Student: The target is an archaeal acyl-CoA thioesterase.

Target sequence: MFSSTTEQRVYYADTDHGGVAYYASYLRRFEVGRTELLRELGIEQGELDREGILLPVVEVKCEYKSPALYNDIILIETSIMKIGNKSITFSYGILRKEGRKLLAQGHTVNVFAKGTSSTEIPPDIRKKLEKS

Starting binder: RLSFLSKEEAARKVVRSILNGPDDVDVEVDRDRNSVTVRFPFDGDLTFEKIERAMQEIIRLFFSS

Backbone model:
Amino acid sequence: MFSSTTEQRVYYADTDHGGVAYYASYLRRFEVGRTELLRELGIEQGELDREGILLPVVEVKCEYKSPALYNDIILIETSIMKIGNKSITFSYGILRKEGRKLLAQGHTVNVFAKGTSSTEIPPDIRKKLEKS
Amino acid sequence: RLSFLSKEEAARKVVRSILNGPDDVDVEVDRDRNSVTVRFPFDGDLTFEKIERAMQEIIRLFFSS
């Protein structure tokens, strides 16, 4: 199973005025992790854009265990849970690096789309997804 | 506080309002796991910003105070 880990610091701008990161910001962290995992597989935003392919989210689940705090270093661990005909399910874990405490976990289902229509995963992209 | 008894209904209203969309958005809230699941049909007009905003409002209503 291929996985990717991205490290980010929680800055004050990522928090409320009390120094606690908004729980909803974990979805933005999911997006970061997904983007980096695809990049590591050789699937970059520019390539998708040139082919007119979008990867919209049609399902998101987030389990909120603890907030991230100002100046935490978090680990965004992302993996592919399922590769469908037109979709990918990504799995996410957000951990505080110190002690590897799980702060949040969840998944997204993303659909390959051209314009307003879903499309099958292009063969060249499917090969990249499956080489892990 | 009493809104806890109708969280899924409130969540659906919030999401529907933010997405400015029809009744085909599905929201599940699990208090025991502190989790939220949102599902929506692909229609090509999806923006992650709207979904994130909807999730933020759900979290504020149900998990942050």

Tutor: All structures and binding effects here are computed estimates, which experiments would have to confirm.

Student: The first variant changes the binder's Val38 to Leu and Glu49 to Asp. Val38 makes a backbone hydrogen bond with target Val60, while Glu49 has no steady contact. Any binding penalty?

Tutor: None; the prediction is a bonus, so this becomes the parent, the design to beat. Leu38 keeps the bond and adds nonpolar contact with Val60, and Asp49 forms a salt bridge with target Arg28. Either could help.

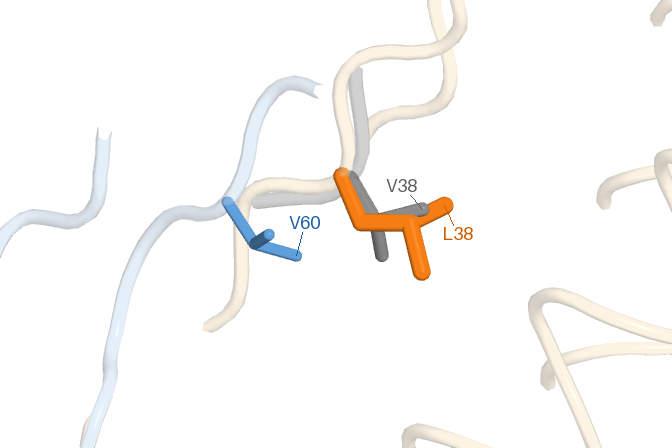
Val38 to Leu beside Val60, with the old side chain gray, the new one orange and the target's residues blue. Here and below, any dashes link polar atoms that lie close in one sampled model; a bond that most other predictions lack is treated as absent in the text.

Student: Next come Asn34 to Arg and Phe42 to Leu. Asn34 pairs with target Tyr64's backbone, and Phe42 lies against target Pro56, Ala113, Thr116 and Ser117. Does this variant hold on as well?

Tutor: Yes, and even better in the model, so both carry forward. Arg34 adds a hydrogen bond to Tyr64's backbone, and Leu42 also reaches target Ser118, perhaps because a flexible side chain fits there more easily.

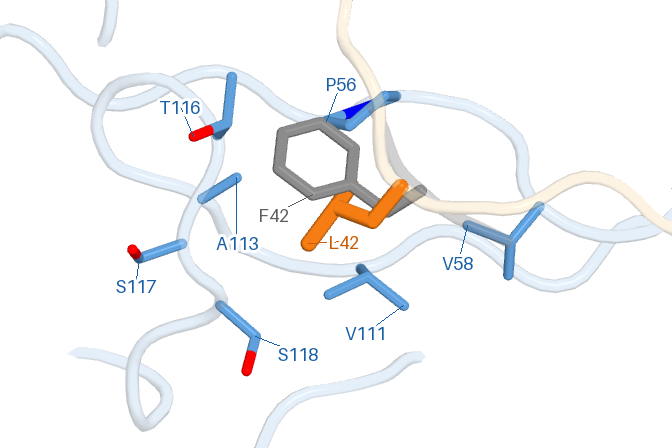
Phe42 to Leu amid target Pro56, Ala113, Thr116, Ser117 and Ser118.

Student: Take Pro22 to Lys, Ile51 to Gln and Met55 to Leu. Pro22 has no steady contact, Ile51 grazes target Leu27 and Val60, and Met55 rests on both. The effect?

Tutor: Positive, as predicted, and all three stay. Gln51 hydrogen-bonds to target Val57's backbone, Leu55 meets target Cys62, and Lys22 stays clear. Trading a marginal contact for a polar anchor may contribute.

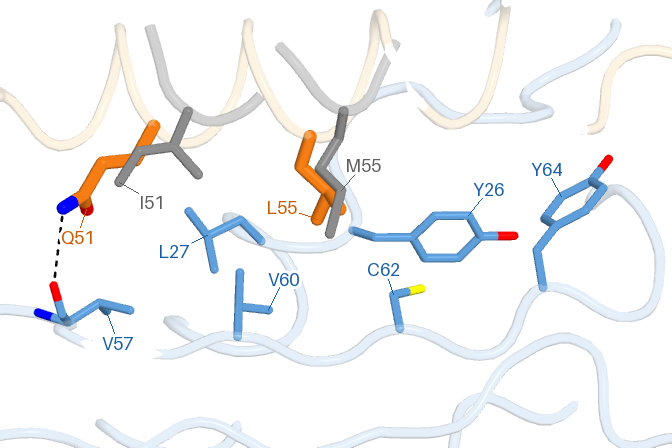
Met55 to Leu and Ile51 to Gln near target Leu27, Val57, Val60 and Cys62.

Student: Neither Ala54 nor Arg60 steadily touches the target. Were the binder to carry Ala54 to Ile and Arg60 to Glu, how would it fare?

Tutor: Likely better than the parent, which it replaces. The contacts don't explain why: Ile54 makes no steady contact, and Glu60 sits near the like charge of target Asp16.

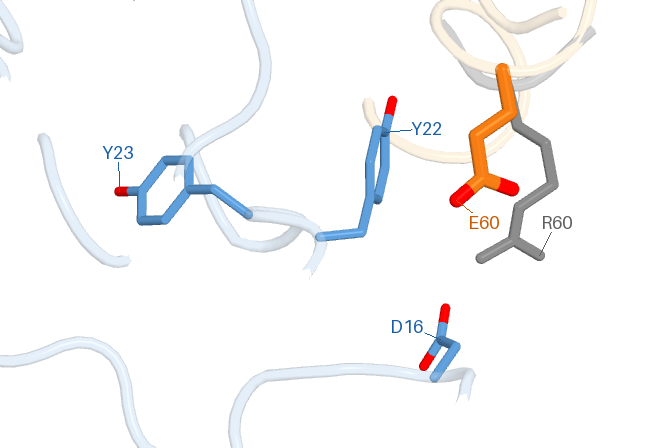
Arg60 to Glu with target Asp16, Tyr22 and Tyr23.

Student: Now Arg33 to Lys, Glu52 to Phe and Ile59 to Lys. Arg33 is near the target's positive Lys61, and Ile59 touches its Cys62 and Tyr64. Glu52 hydrogen-bonds to its Ser25, touches Leu27 and salt-bridges Arg28. Any penalty?

Tutor: Yes, a predicted penalty, so the parent stands. Phe52 shifts to target Tyr22 and Ala24, Lys59 to target Tyr23, and Lys33 makes only slight contact. Losing Glu52's polar links is a plausible cause.

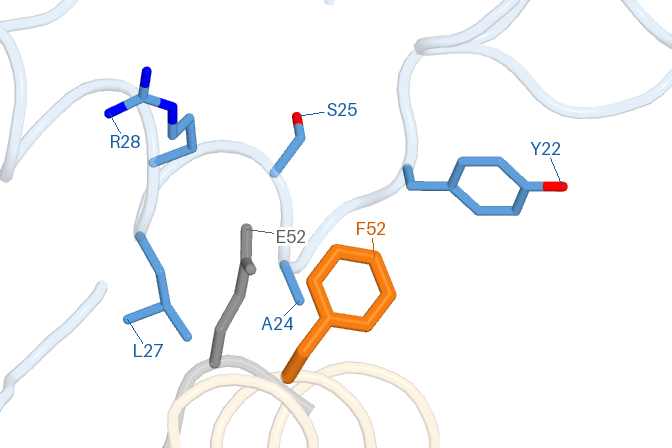
Glu52 to Phe near target Tyr22, Ala24, Ser25 and Arg28.

Student: What about Phe40 to Leu with Glu52 to Lys? Phe40 covers target Val57, Val58 and Val60, and Glu52 has those polar links. Does it hold on as well?

Tutor: No, it is predicted to hold far less well. The smaller Leu40 loses Val60, and Lys52 touches only target Ala24. Reduced nonpolar coverage and a positive charge near target Arg28 could both hurt.

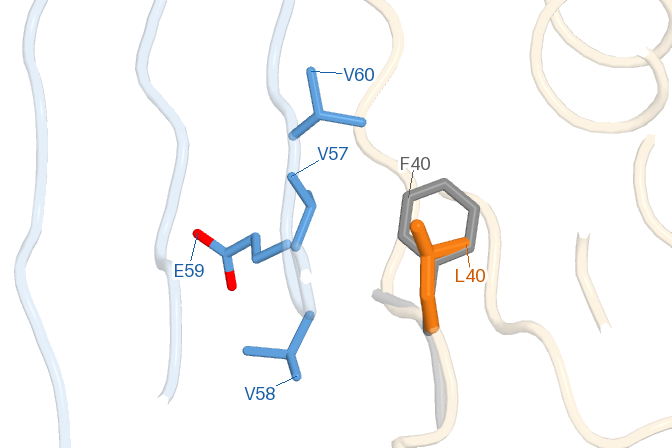
Phe40 to Leu along target Val57, Val58 and Val60.

Student: Consider Phe48 to Val and Gln56 to Phe. Phe48 leans on target Leu27, Arg28 and Glu31, and Gln56 on target Ala24. In a word?

Tutor: Negative, by prediction. Val48 only brushes Arg28, and Phe56 moves to target Tyr22. The binder's Gln51, Leu55 and Ile59 lose contacts too, suggesting that their helix sits differently.

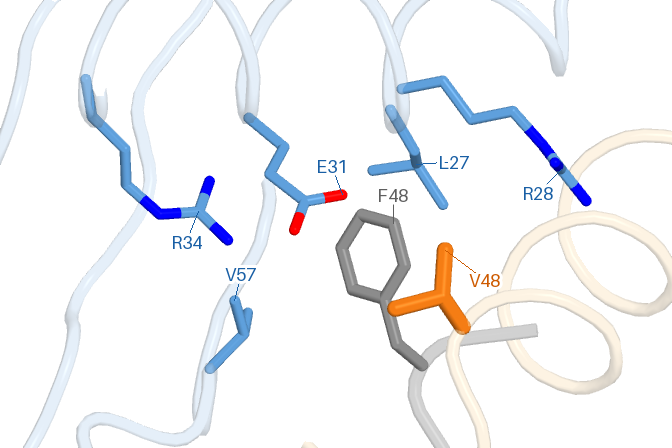
Phe48 to Val facing target Leu27, Arg28 and Glu31.

Student: Suppose we make Thr37 to Lys, Gln51 to Met and Glu52 to Tyr. Thr37 touches target Glu59 and Lys61, while the other two bond to target Val57, Ser25 and Arg28. How would it fare?

Tutor: Likely worse than the parent. Lys37 gains a salt bridge with Glu59, but Met51 merely touches Val57, and Tyr52 rests on target Ala24 and Ser25. The lost polar bonds may outweigh the new one.

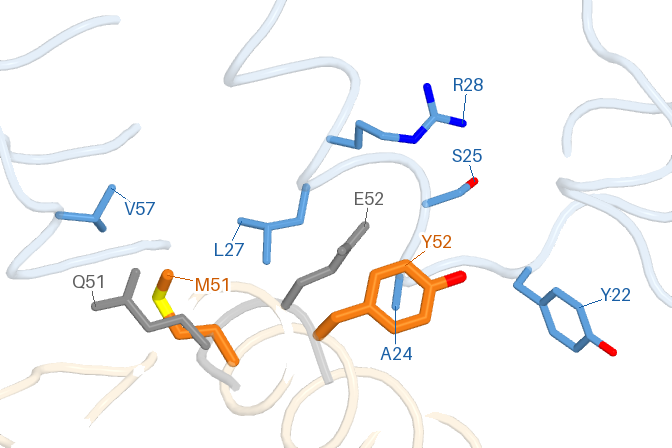
Glu52 to Tyr and Gln51 to Met near target Ala24, Ser25, Arg28 and Val57.

Student: Next are Arg34 to Tyr, Glu52 to Ala and Leu55 to Met. Arg34 bonds to target Tyr64, Glu52 to target Ser25 and Arg28, and Leu55 touches target Cys62. Any penalty?

Tutor: Yes, the model gives a penalty. Tyr34 keeps only the backbone pairing, Met55 returns to target Leu27 and Val60, and Ala52 makes only faint contacts. Alanine cannot replace glutamate's polar bonds, which may matter.

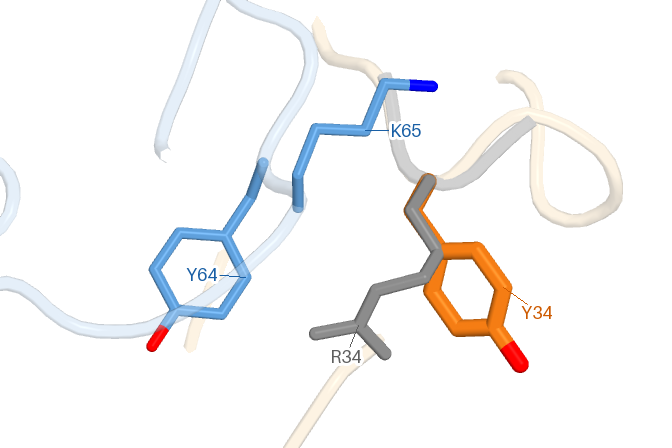
Arg34 to Tyr beside target Tyr64 and Lys65.

Student: And Arg34 to Trp with Ser64 to Phe? Arg34 has its links to target Tyr64, while the binder's Ser64 has no steady partner. Does it hold on as well?

Tutor: Yes, about as well in the prediction, so the parent remains. Trp34 keeps the backbone pairing, and Phe64 finds target Tyr22. Position 34 probably matters mainly through its backbone.

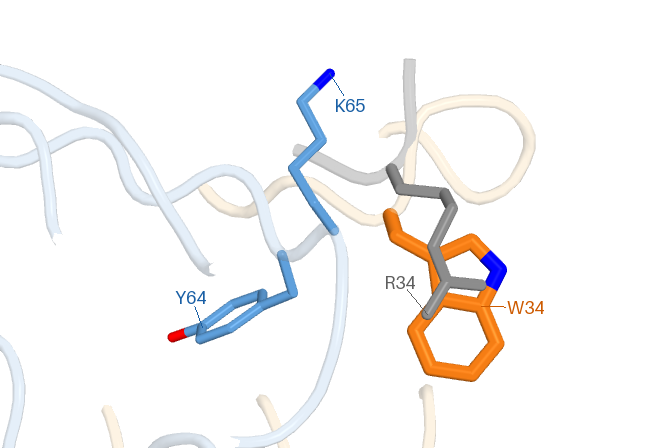
Arg34 to Trp beside target Tyr64 and Lys65.

Student: Take Arg33 to Lys, Phe48 to Tyr and Leu55 to Asn. Arg33 is near target Lys61, Phe48 meets target Leu27, Arg28 and Glu31, and Leu55 meets target Cys62. In a word?

Tutor: Negative, and the predicted drop is large. Lys33 skims target Glu63, Tyr48 trades the ring's contacts for a hydrogen bond to Arg28's backbone, and Asn55 lies against Leu27. A polar amide may suit that greasy neighbour poorly.

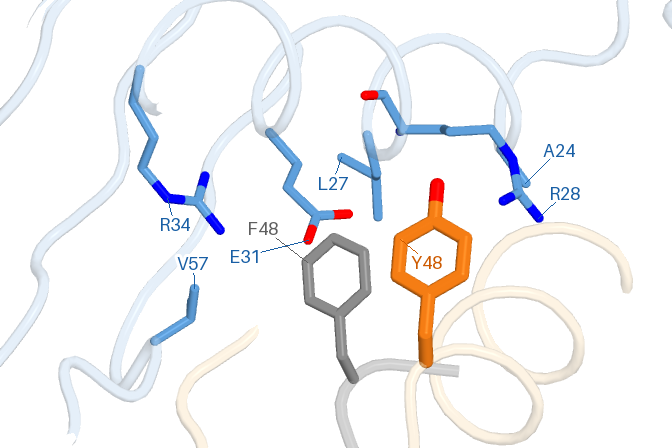
Phe48 to Tyr near target Leu27, Arg28 and Glu31.

Student: Ser35 touches target Glu63, and Leu61 has no steady contact. How would Ser35 to Ile with Leu61 to Ile fare?

Tutor: Likely on par with the parent, which stays. Ile35 also reaches target Lys61, while Ile61 remains clear. A hydrophobic group presumably gains little between charged side chains.

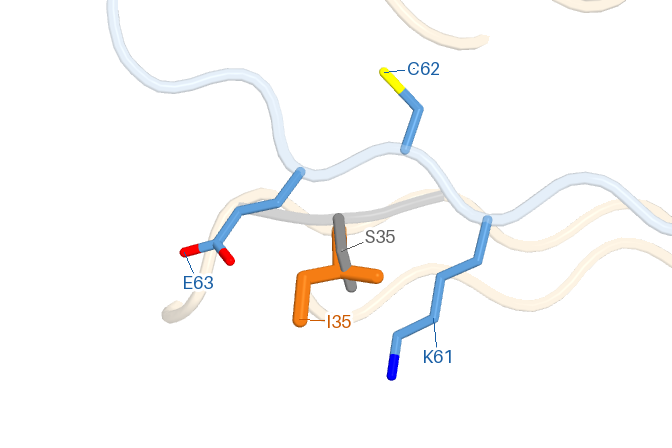
Ser35 to Ile across from target Lys61, Cys62 and Glu63.

Student: Now Arg39 to Met and Phe48 to Pro. Arg39 salt-bridges target Glu59, and Phe48 lies on target Leu27, Arg28 and Glu31. Any penalty?

Tutor: None is predicted, and no bonus either, so neither is kept. Met39 touches Glu59 without a bridge, and Pro48 has no steady contact. The binder's Glu52 swaps its salt bridge for hydrogen bonds to the backbone of target Tyr26, Leu27 and Arg28, which may compensate.

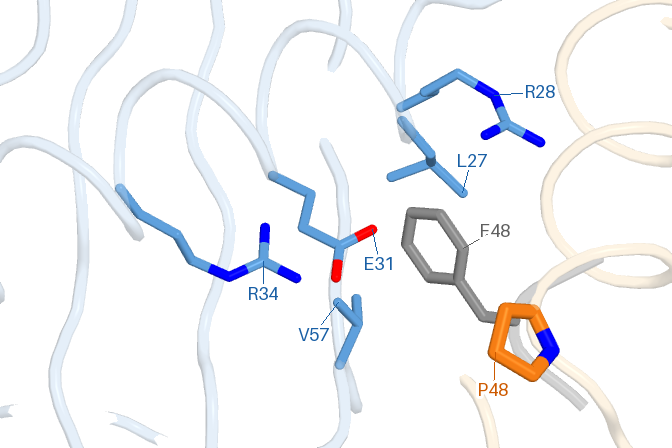
Phe48 to Pro with target Leu27, Arg28 and Glu31.

Student: What of Gln51 to Leu and Glu52 to Tyr? The originals bond to target Val57, Ser25 and Arg28. Does the variant hold on as well?

Tutor: No, its computed hold is much weaker. Leu51 touches target Leu27, and Tyr52 lies against target Ala24, Ser25 and Arg28. Neither makes a hydrogen bond, so bulk seems a poor substitute for polar anchors.

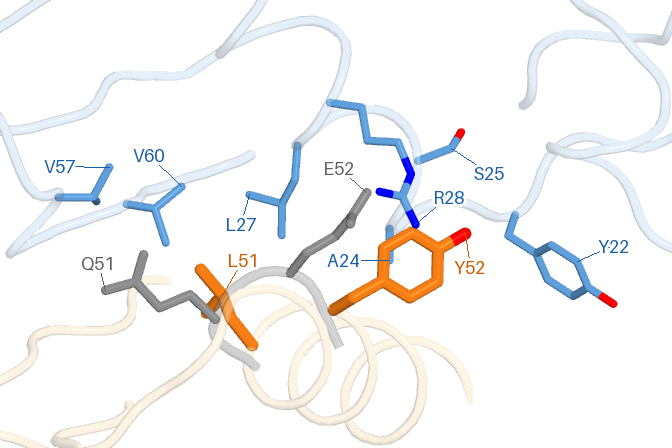
Glu52 to Tyr and Gln51 to Leu near target Ser25, Leu27, Arg28 and Val57.

Student: Consider Arg33 to Met, Leu38 to Gln and Glu52 to Ala. Arg33 neighbours target Lys61, Leu38 sits on target Val60, and Glu52 bonds to target Ser25 and Arg28. In a word?

Tutor: Negative, strongly so in the model. Met33 skims target Glu63, and Ala52 loses the polar bonds. Gln38 keeps its contacts, but setting an amide against nonpolar Val60 may be costly.

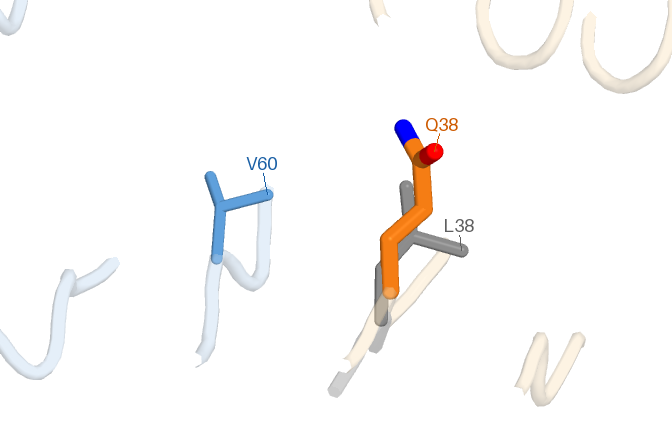
Leu38 to Gln against target Val60.

Student: Suppose Arg39 to Ile, Phe40 to His and Ser64 to Thr. Arg39 bridges to target Glu59, Phe40 spans target Val57, Val58 and Val60, and Ser64 is free. How would it fare?

Tutor: Likely far worse than the parent. Ile39 loses the bridge, and Thr64 touches target Tyr23. His40 bonds to Val57's backbone but gives up Val60, as Leu40 did. Since Arg39 proved replaceable earlier, the smaller, polar ring is the likelier cause.

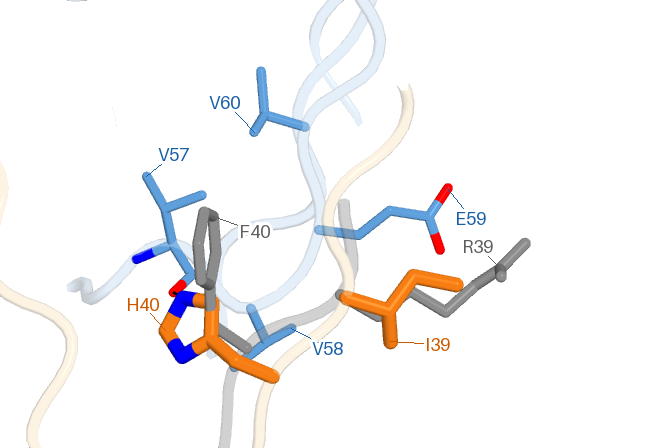
Phe40 to His and Arg39 to Ile along target Val57, Val58, Glu59 and Val60.

Student: Next, Thr37 to Asp and Leu42 to Ile. Thr37 touches target Glu59 and Lys61, and Leu42 nestles among target Pro56, Val58, Val111, Thr116 and Ser118. Any penalty?

Tutor: Yes, one is predicted. Ile42 retains only Val58, perhaps because it branches closer to the backbone. Asp37 keeps only Lys61 and may repel Glu59, whose salt bridge with the binder's Arg39 disappears.

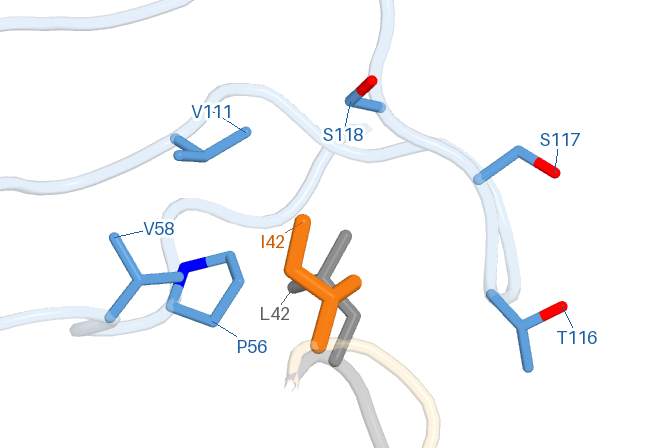
Leu42 to Ile among target Pro56, Val58, Val111, Thr116 and Ser118.

Student: Take Gly44 to Pro and Ile59 to Ala. Gly44 grazes target Thr116, and Ile59 touches target Cys62 and Tyr64. Does it hold on as well?

Tutor: Yes, and even better by prediction, so both are kept. Pro44 settles against Thr116 and may stiffen its loop. Ala59 retains only Tyr64, so bulk there seems unnecessary.

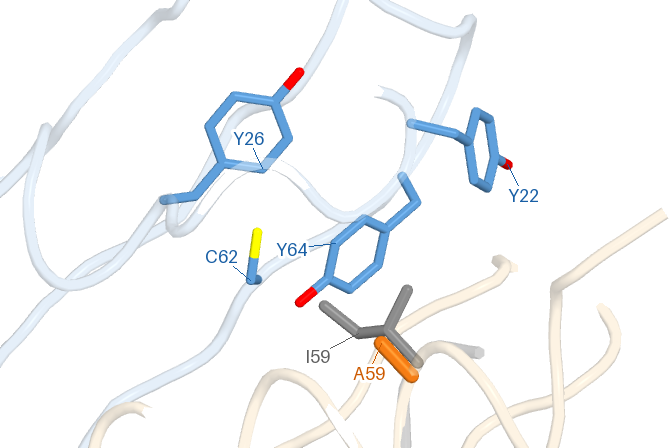
Ile59 to Ala near target Cys62 and Tyr64.

Student: Which design is best overall?

Tutor: That last variant, predicted to bind far better than the start, with a confidently modelled interface.

Final binder: RLSFLSKEEAARKVVRSILNGKDDVDVEVDRDRRSVTLRFPLDPDLTFDKQERILQEIAELFFSS

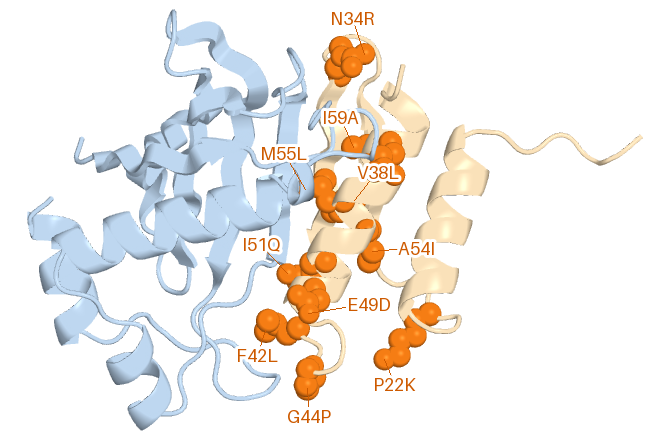
The final complex, with the target pale blue, the binder pale orange and side chains that differ from the start as orange spheres.

Student: So what does this target want from a binder?

Tutor: The predictions favor a strand whose positions 34, 36, 38 and 40 pair through the backbone with target Tyr64, Cys62, Val60 and Val58. They favor nonpolar side chains over the target's valines, Leu38 and Phe40, followed by Leu42 and Pro44 near target Thr116.

On the binder's helix, they favor Gln51 bonding to target Val57's backbone, nonpolar Leu55 by target Leu27, and Glu52 bonding to target Ser25. Every variant replacing Glu52 is predicted to do worse, though its salt bridge appears dispensable. Positions 34, 35 and 39 look tolerant, 59 can be small, and 48 gives mixed results.

They argue against polar residues at 38, 40 or 55, shrinking Phe40, Ile at 42, and losing the polar anchors at 51 and 52. Mutations always come in groups here, so each preference is an inference.